Designing a nanobody against an Alcaligenaceae ferredoxin

The site on this Alcaligenaceae ferredoxin poses a problem of mixed chemistry. Leucines and an isoleucine, which are best shielded from water, lie among lysines, an arginine and backbone groups that need either water or a polar partner. A binder, here a nanobody of 116 residues, has to accommodate both kinds of surface.

Target sequence: MQQKRWVEACGTQDVAESAIVERKVDGHEVVLMRQGDRFYAAQAVCPHMDERLCDGLLKKNRLICTKHLWQWDIESGQALGAAEKPLMMYPTRVEGSLVYVGLEPENS

Starting nanobody: QLQLVESGGGLVQAGGSLRLSCTASGSTSVMGWFRQGPGKEREFVAVIDVGDGITYYVDSVKGRFTISRDNAKNTLYLQMNSLKSEDTAVYYCAAHSLSRPGILYWGKGTRVTVSS

Here is the predicted structure of the unmutated complex.
Amino acid sequence: MQQKRWVEACGTQDVAESAIVERKVDGHEVVLMRQGDRFYAAQAVCPHMDERLCDGLLKKNRLICTKHLWQWDIESGQALGAAEKPLMMYPTRVEGSLVYVGLEPENS
Amino acid sequence: QLQLVESGGGLVQAGGSLRLSCTASGSTSVMGWFRQGPGKEREFVAVIDVGDGITYYVDSVKGRFTISRDNAKNTLYLQMNSLKSEDTAVYYCAAHSLSRPGILYWGKGTRVTVSS
């Protein structure tokens, strides 16, 4: 049974409401997002083309890439509208004032 | 192949209003506006999802611009109020086709000049 590695990504105060913040978490490029009291993490680069998702927009749990207008539900990574590829999501955990990202074990 | 034809651009005084239109030749899933100012890269302005009507705006136009759509006419609108000189640009309509999702189609643009 493989267990996630929980790696510190940022402080909770580093991600404002509806903000998209890019971080490198143990070599993975991710975006951290906040909607209300929930934090979400996803791949930093649009699965469609080389576009940084930190330049996108976040509203009502939907992330939109502003270059080609692909959309995803950030709870699941499900493609919405015209998007044809899901968004890779990482699990998150908040402990105290810190946000952690769950990564696959090394050598998996 | 989806065709997009913009209209409604022109010269307007700062503080004024202008309404852009974009008629699509086929069914769309998402429609939006981009603009390219002098010496700048094309930038996102606003988008509307055709299915559920959810809209997004770049911060610099929030409260001043309104994106909307007439489904019967297959026409996208951008109502631009309180125009500023920095809104001067060629405005492009963009859309995803329902029949070829994943491909973003572009109009040829309509020029908006805001004079002070």

Residues are numbered sequentially along each chain, without an antibody numbering scheme. All structures and binding outcomes here are computed, and none is measured.

At the start, the binder's Val30, Phe34, Phe44 and Val47 surround the target's Leu69, and binder Tyr56 lies against target Leu57, Lys59 and Ile64. The binder's Asp49 and Asp52 pair with the target's Arg62, while its His96 and Leu104 meet target His68. Each trial alters the working design, meaning the best nanobody so far.

1. After changing proline 101 to serine, does the nanobody bind more or less avidly? Apparently neither; predicted binding looks unchanged. Proline only grazes the target's Ala82 and Glu84, and serine does the same, so there seems to be little at stake in this exchange. The working design keeps proline.

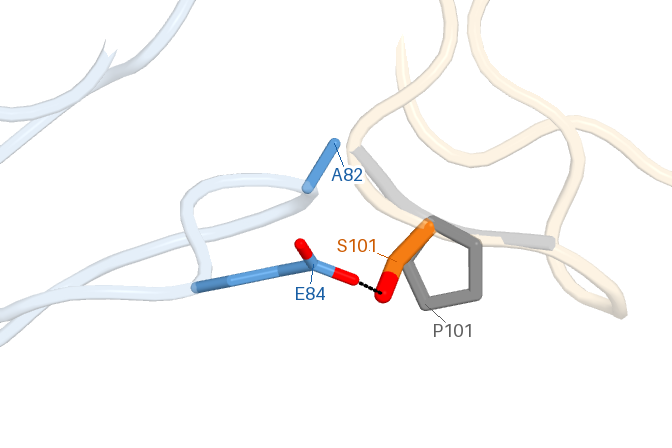
Proline 101 to serine, with the old side chain in gray, the new one in orange, and target Ala82 and Glu84 in blue. Here and below, any dashes link polar atoms that lie close in one sampled model; the text follows the consensus of the predictions, so the two can differ.

2. Which direction does binding move with valine 47 to glutamine? Downward, in the prediction. Valine rests against the target's Ile64 and Leu69, two nonpolar strand residues. Glutamine cannot be placed reliably, so its contacts are unknown, but a longer side chain ending in an amide plausibly suits this greasy patch poorly. Valine stays.

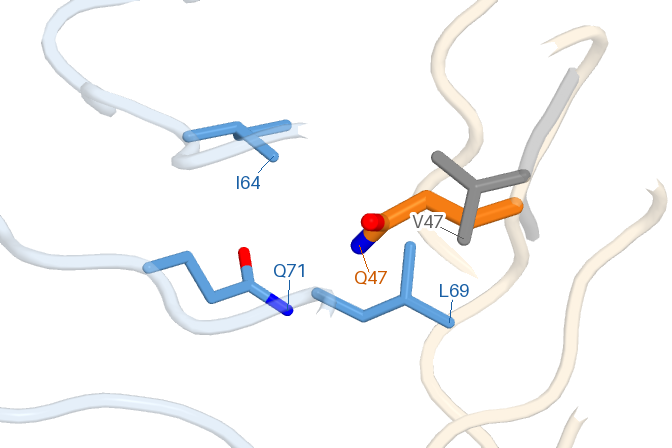
Valine 47 to glutamine, with target Ile64, Leu69 and Gln71.

3. Does tyrosine 56 to arginine, together with leucine 104 to phenylalanine, undermine what the working design does well? Yes, predicted binding falls sharply. The original residues cover target Leu57, Lys59, Ile64 and His68, and the modelled position of each newcomer is uncertain. Arginine may be repelled near the target's Lys59 and Arg62, or phenylalanine may crowd its His68, but this trial cannot divide the blame. Neither is kept.

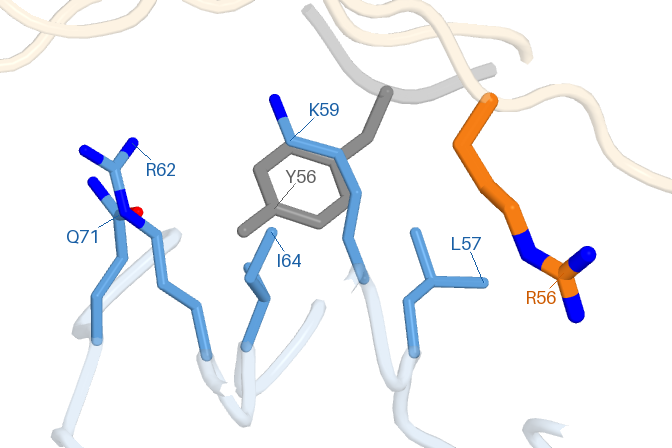
Tyrosine 56 to arginine, with target Leu57, Lys59, Arg62, Ile64 and Gln71.

4. Would leucine 104 to isoleucine hurt the binder's grip? No, binding is expected to hold steady. Isoleucine keeps the contact with target His68 and adds Leu69, while binder Phe34 reaches target Lys67. The extra contacts bring no clear benefit, suggesting that either isomer serves here. Leucine remains.

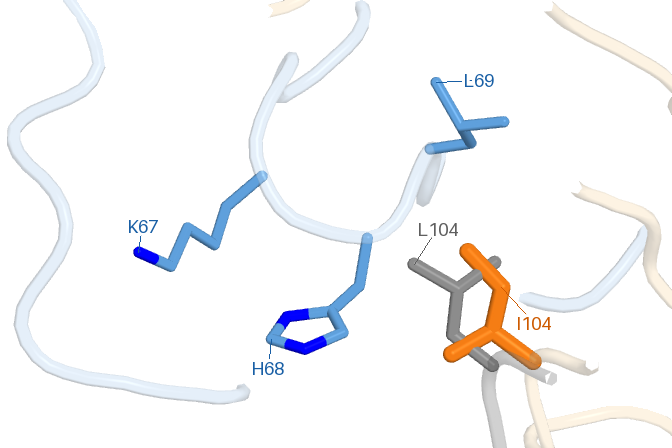
Leucine 104 to isoleucine, with target Lys67, His68 and Leu69.

5. True or false: changing histidine 96 to tyrosine would outperform the working design? True, according to the prediction. Tyrosine preserves histidine's hydrogen bond to the backbone of target His68 and its contact with Ala82, and also leans against His68. Elsewhere, binder Val30 gains target Gly81 and binder Phe34 loses target Thr66. The larger ring probably helps by covering more of the loop without giving up the bond. Tyr96 is carried forward.

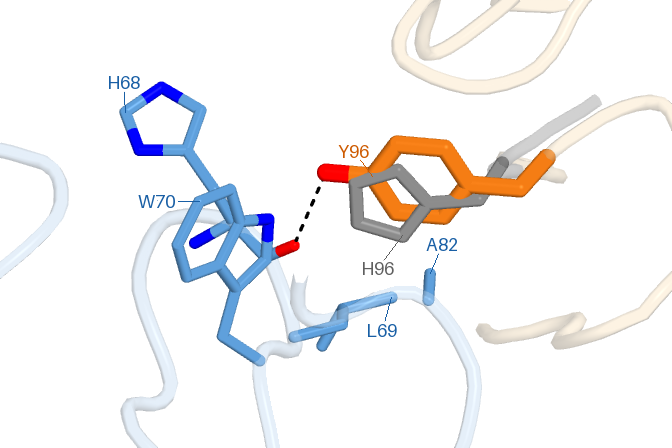
Histidine 96 to tyrosine, with target His68, Leu69, Trp70 and Ala82.

6. After aspartate 49 to tyrosine, is the target bound more or less avidly? More avidly, the model suggests. In the working design, aspartate now only brushes target Arg62, Gln71 and Gly81. Tyrosine lies against the target's Ile64 and Gln71 and hydrogen bonds to its Leu69 backbone. Binder Tyr56 also gains a bond to target Gln71, while binder Val30 and Val47 lose target Gly81 and Ile64, respectively. A loosely engaged charge appears to be worth less than a ring that both packs and bonds. Tyr49 joins the working design.

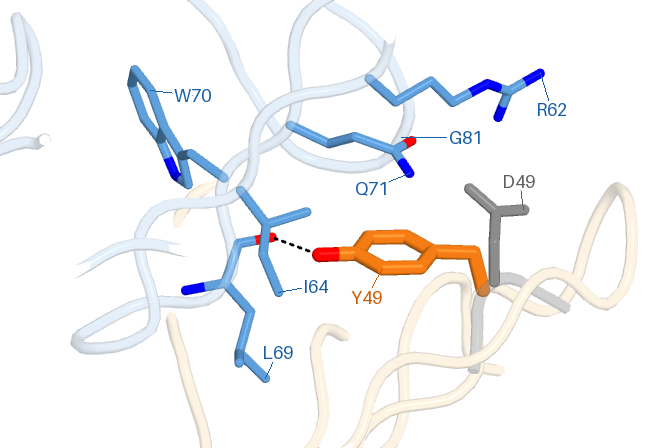
Aspartate 49 to tyrosine, with target Arg62, Ile64, Leu69, Gln71 and Gly81.

7. Which way does binding move with tyrosine 96 to arginine plus glycine 102 to serine? Upward, as computed. Arginine retains the bond to the target's His68 backbone, rests against Trp70 where tyrosine made a hydrogen bond, and gives up Ala82. Serine loses glycine's backbone bond to target Glu84 and only skims Trp70 and Ala83. Binder Phe34 and Ile54 gain target Thr66 and Lys60, respectively, and binder Tyr56 trades its bond to target Gln71 for one to the Lys59 backbone. Neither replacement can be credited alone, and both are kept.

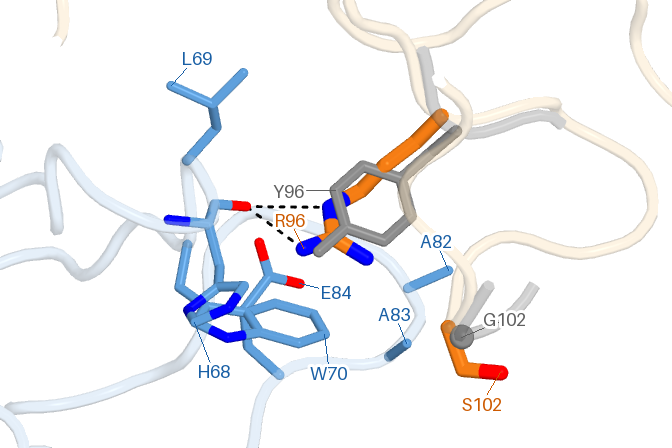
Tyrosine 96 to arginine and glycine 102 to serine, with target His68, Trp70, Ala82, Ala83 and Glu84.

8. Does threonine 28 to valine undermine the working design? No, the variant keeps pace in predicted binding. Neither residue makes lasting contact with the target, so exchanging a hydroxyl for a methyl probably goes unnoticed at the interface. Threonine stays.

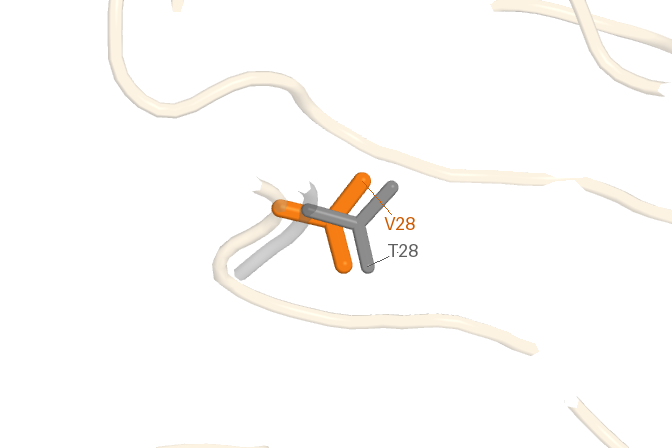
Threonine 28 to valine, with no target residue near enough to be drawn.

9. Would tyrosine 49 to serine hurt the binder's grip? Yes, it is predicted to weaken binding greatly. Serine hydrogen bonds to target Arg62 and Gln71, but the ring's packing against Ile64 and Gln71 disappears, as does the bond to the Leu69 backbone. The new polar contacts apparently cannot compensate, even with binder Leu104 now touching target Leu69. Tyrosine is retained.

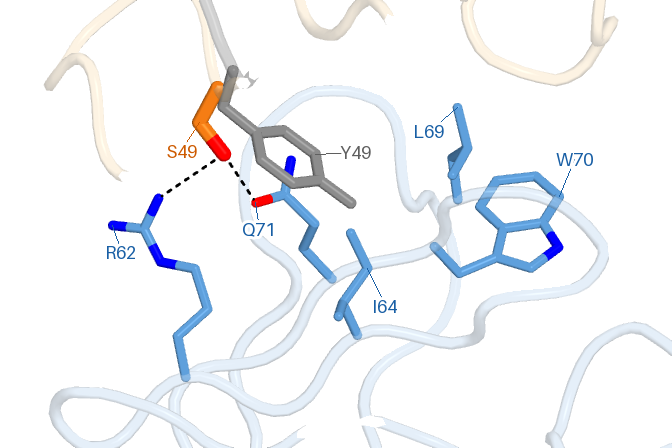
Tyrosine 49 to serine, with target Arg62, Ile64, Leu69 and Gln71.

10. True or false: tyrosine 56 to methionine would give a better binder than the working design? False, the two roughly tie in the model. Methionine still touches target Leu57, Lys59, Arg62 and Ile64, but loses Leu58 and tyrosine's bonds to the Lys59 and Arg62 backbone. Binder Tyr49 gains target Arg62, and binder Phe34 loses target Thr66. The tie suggests that nonpolar coverage matters more here than those bonds. Methionine is not adopted.

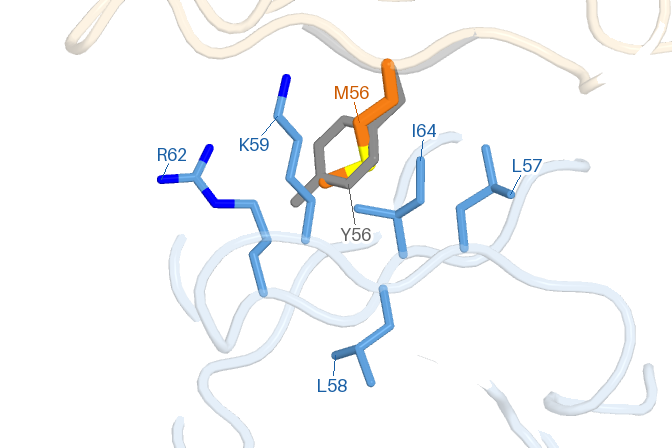
Tyrosine 56 to methionine, with target Leu57, Leu58, Lys59, Arg62 and Ile64.

11. After tyrosine 56 to phenylalanine, does the nanobody bind more or less avidly? More avidly, it seems from the prediction. The ring keeps all five packing partners, target Leu57, Leu58, Lys59, Arg62 and Ile64, while both backbone bonds vanish with the hydroxyl. Those bonds may not have repaid the cost of taking the hydroxyl out of water. Methionine also lacks that group but covers less, which could explain its tie. Phe56 is carried forward.

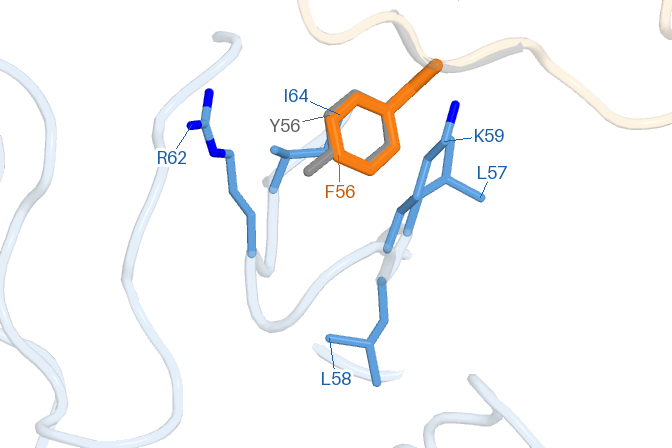
Tyrosine 56 to phenylalanine, with target Leu57, Leu58, Lys59, Arg62 and Ile64.

12. Which direction does binding take with tyrosine 49 to serine and isoleucine 54 to glutamate? Steeply downward, in the model. Serine again trades the ring's contacts for bonds to target Arg62 and Gln71. Where isoleucine lay across target Lys59, Lys60 and Arg62, glutamate forms a salt bridge with Lys60 and touches Arg62. Among other shifts, binder Phe56 loses target Leu58. Serine alone produces a large drop in trial 9, so it could account for this one, leaving glutamate's effect unknown. Both are discarded.

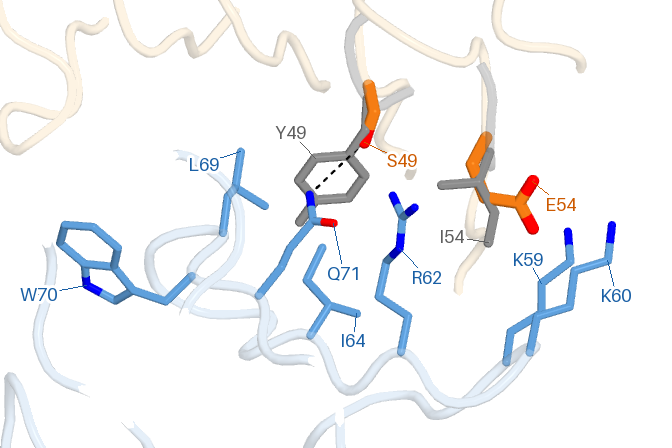
Tyrosine 49 to serine and isoleucine 54 to glutamate, with target Lys59, Lys60, Arg62, Ile64, Leu69 and Gln71.

13. Does tyrosine 49 to glycine undermine the working design's hold? Yes, the predicted loss is large. With no side chain, glycine abandons target Ile64, Leu69 and Gln71 and finds no stable partner. Binder Ile54 also slips off target Lys59 and Arg62. That glycine and serine both fare so poorly points to the missing tyrosine as the cause, more than to anything peculiar to serine. Tyr49 stays.

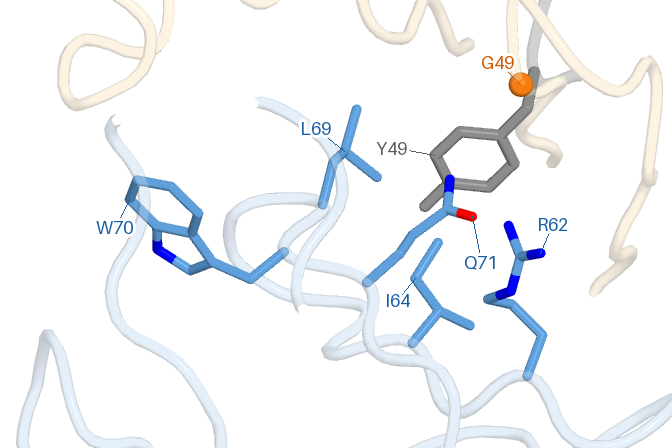
Tyrosine 49 to glycine, with target Arg62, Ile64, Leu69 and Gln71.

14. Would arginine 96 to phenylalanine hurt the grip on the target? Yes, binding is expected to weaken. Phenylalanine touches target His68 and Leu69, but cannot hydrogen bond to the His68 backbone and loses Trp70. Binder Ile54 and Pro101 shed contacts too. Histidine, tyrosine and arginine all make that backbone bond, so a polar group able to reach it is probably what this position needs. Arginine remains.

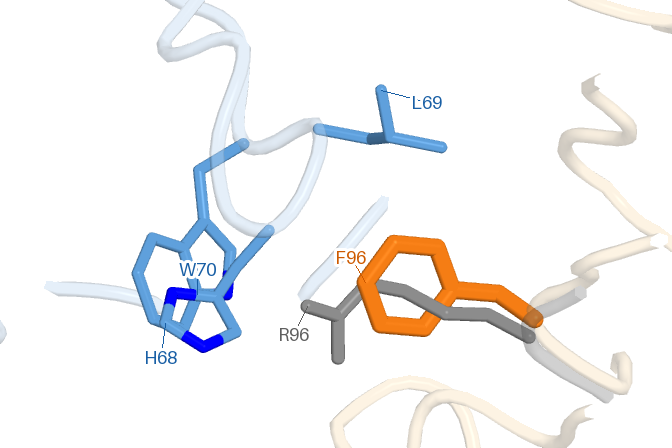
Arginine 96 to phenylalanine, with target His68, Leu69 and Trp70.

15. True or false: the variant with threonine 55 to aspartate would outperform the working design? False, the prediction is about level. Both residues bond to target Lys59 through their own backbone, and aspartate adds a salt bridge to it. The cost of drawing two charges away from water may cancel their attraction. Threonine is kept.

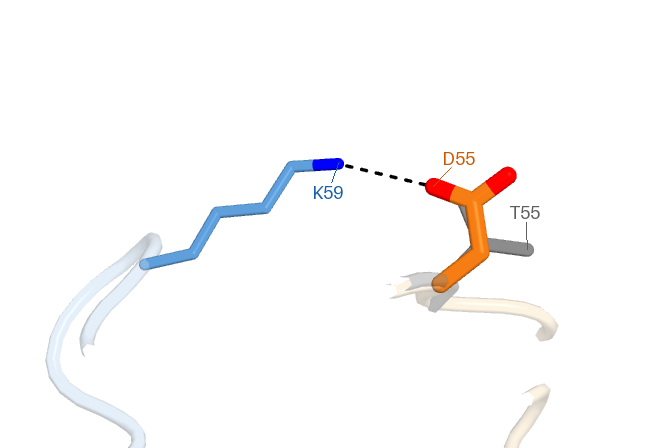
Threonine 55 to aspartate, with target Lys59.

16. After phenylalanine 56 to tyrosine and proline 101 to phenylalanine, is binding more or less avid? Less avid, as modelled. Tyrosine bonds to the target's Arg62 backbone but loses Leu58. Proline by now rests on target Ala82 and Ala83, whereas its replacement finds no lasting contact, and binder Ile54 leaves target Lys59 and Lys60. Trial 11 suggests that the restored hydroxyl contributes, though the share due to position 101 is unresolved. Neither replacement is kept.

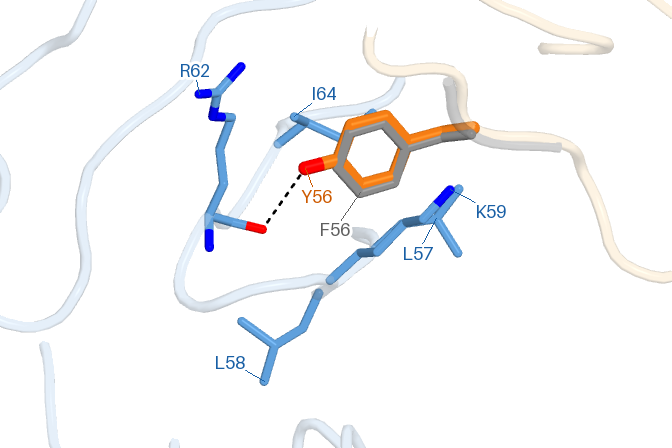
Phenylalanine 56 to tyrosine, with target Leu57, Leu58, Lys59, Arg62 and Ile64.

17. Which way does binding move with tyrosine 49 to serine alone, now that the binder carries Phe56? Far downward, by prediction. Bonds to target Arg62 and Gln71 again replace the ring's packing and its bond to the Leu69 backbone. Binder Val47 regains target Ile64, while binder Ile54 loses target Lys59 and Arg62. A large loss thus arises without the glutamate of trial 12. The working design is unchanged.

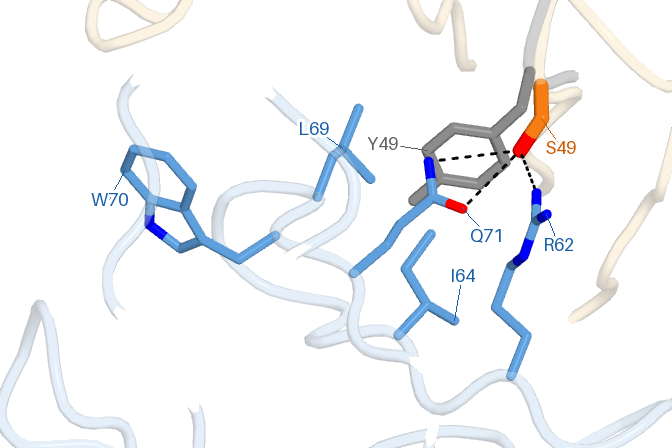
Tyrosine 49 to serine, with target Arg62, Ile64, Leu69, Trp70 and Gln71.

18. Does threonine 55 to tyrosine, with phenylalanine 56 to leucine, undermine what the working design does well? Yes, computed binding suffers badly. Position 55 keeps its backbone bond to target Lys59. Leucine reaches target Leu57, Lys59 and Ile64 but misses Leu58 and Arg62, and binder Ile54 loses target Lys59 and Lys60. Reduced coverage of the strands is a plausible cause, although the bulky tyrosine may also contribute. Both are set aside.

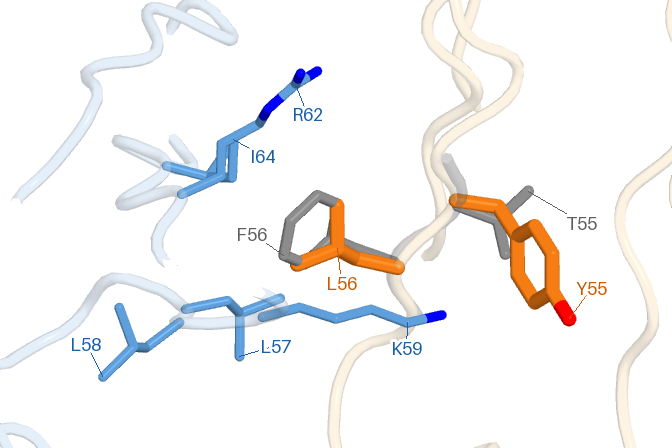
Threonine 55 to tyrosine and phenylalanine 56 to leucine, with target Leu57, Leu58, Lys59, Arg62 and Ile64.

The best design overall comes from trial 11 and differs from the start by aspartate 49 to tyrosine, tyrosine 56 to phenylalanine, histidine 96 to arginine and glycine 102 to serine. It is predicted to bind far better than the starting nanobody, and its interface is modelled with confidence.

Final nanobody: QLQLVESGGGLVQAGGSLRLSCTASGSTSVMGWFRQGPGKEREFVAVIYVGDGITFYVDSVKGRFTISRDNAKNTLYLQMNSLKSEDTAVYYCAARSLSRPSILYWGKGTRVTVSS

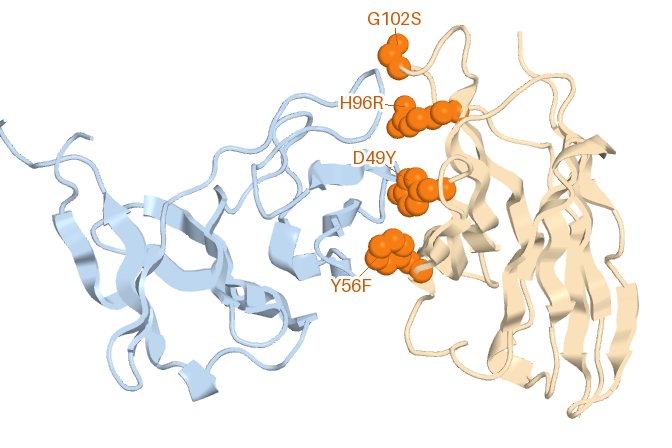
The final complex, with the target in pale blue, the binder in pale orange, and side chains that differ from the start as orange spheres.

The predictions favor a binder that covers the target's nonpolar strand residues and makes a few well-placed backbone bonds. At binder position 49 they favor tyrosine, which lies against target Ile64 and Gln71 and bonds to the Leu69 backbone. At position 56 they favor a broad nonpolar ring spanning target Leu57, Leu58, Lys59, Arg62 and Ile64. At position 96 they favor a long hydrogen bond donor that reaches the target's His68 backbone, with arginine, introduced alongside binder Ser102, faring best.

Around these, the binder's Val30, Phe34, Phe44 and Val47 enclose target Leu69, its Asp52 pairs with target Arg62, and its Ile54 lies along target Lys59, Lys60 and Arg62. The single replacements tried at binder positions 28, 55, 101 and 104 make little predicted difference. The predictions argue against a small residue at 49, a polar one such as glutamine at 47, and a side chain that cannot hydrogen bond at 96. Arginine and leucine at 56 are also suspect, though each appears only with a second replacement. An added salt bridge or hydrogen bond is no assurance of better predicted binding, least of all when it comes at the expense of packing.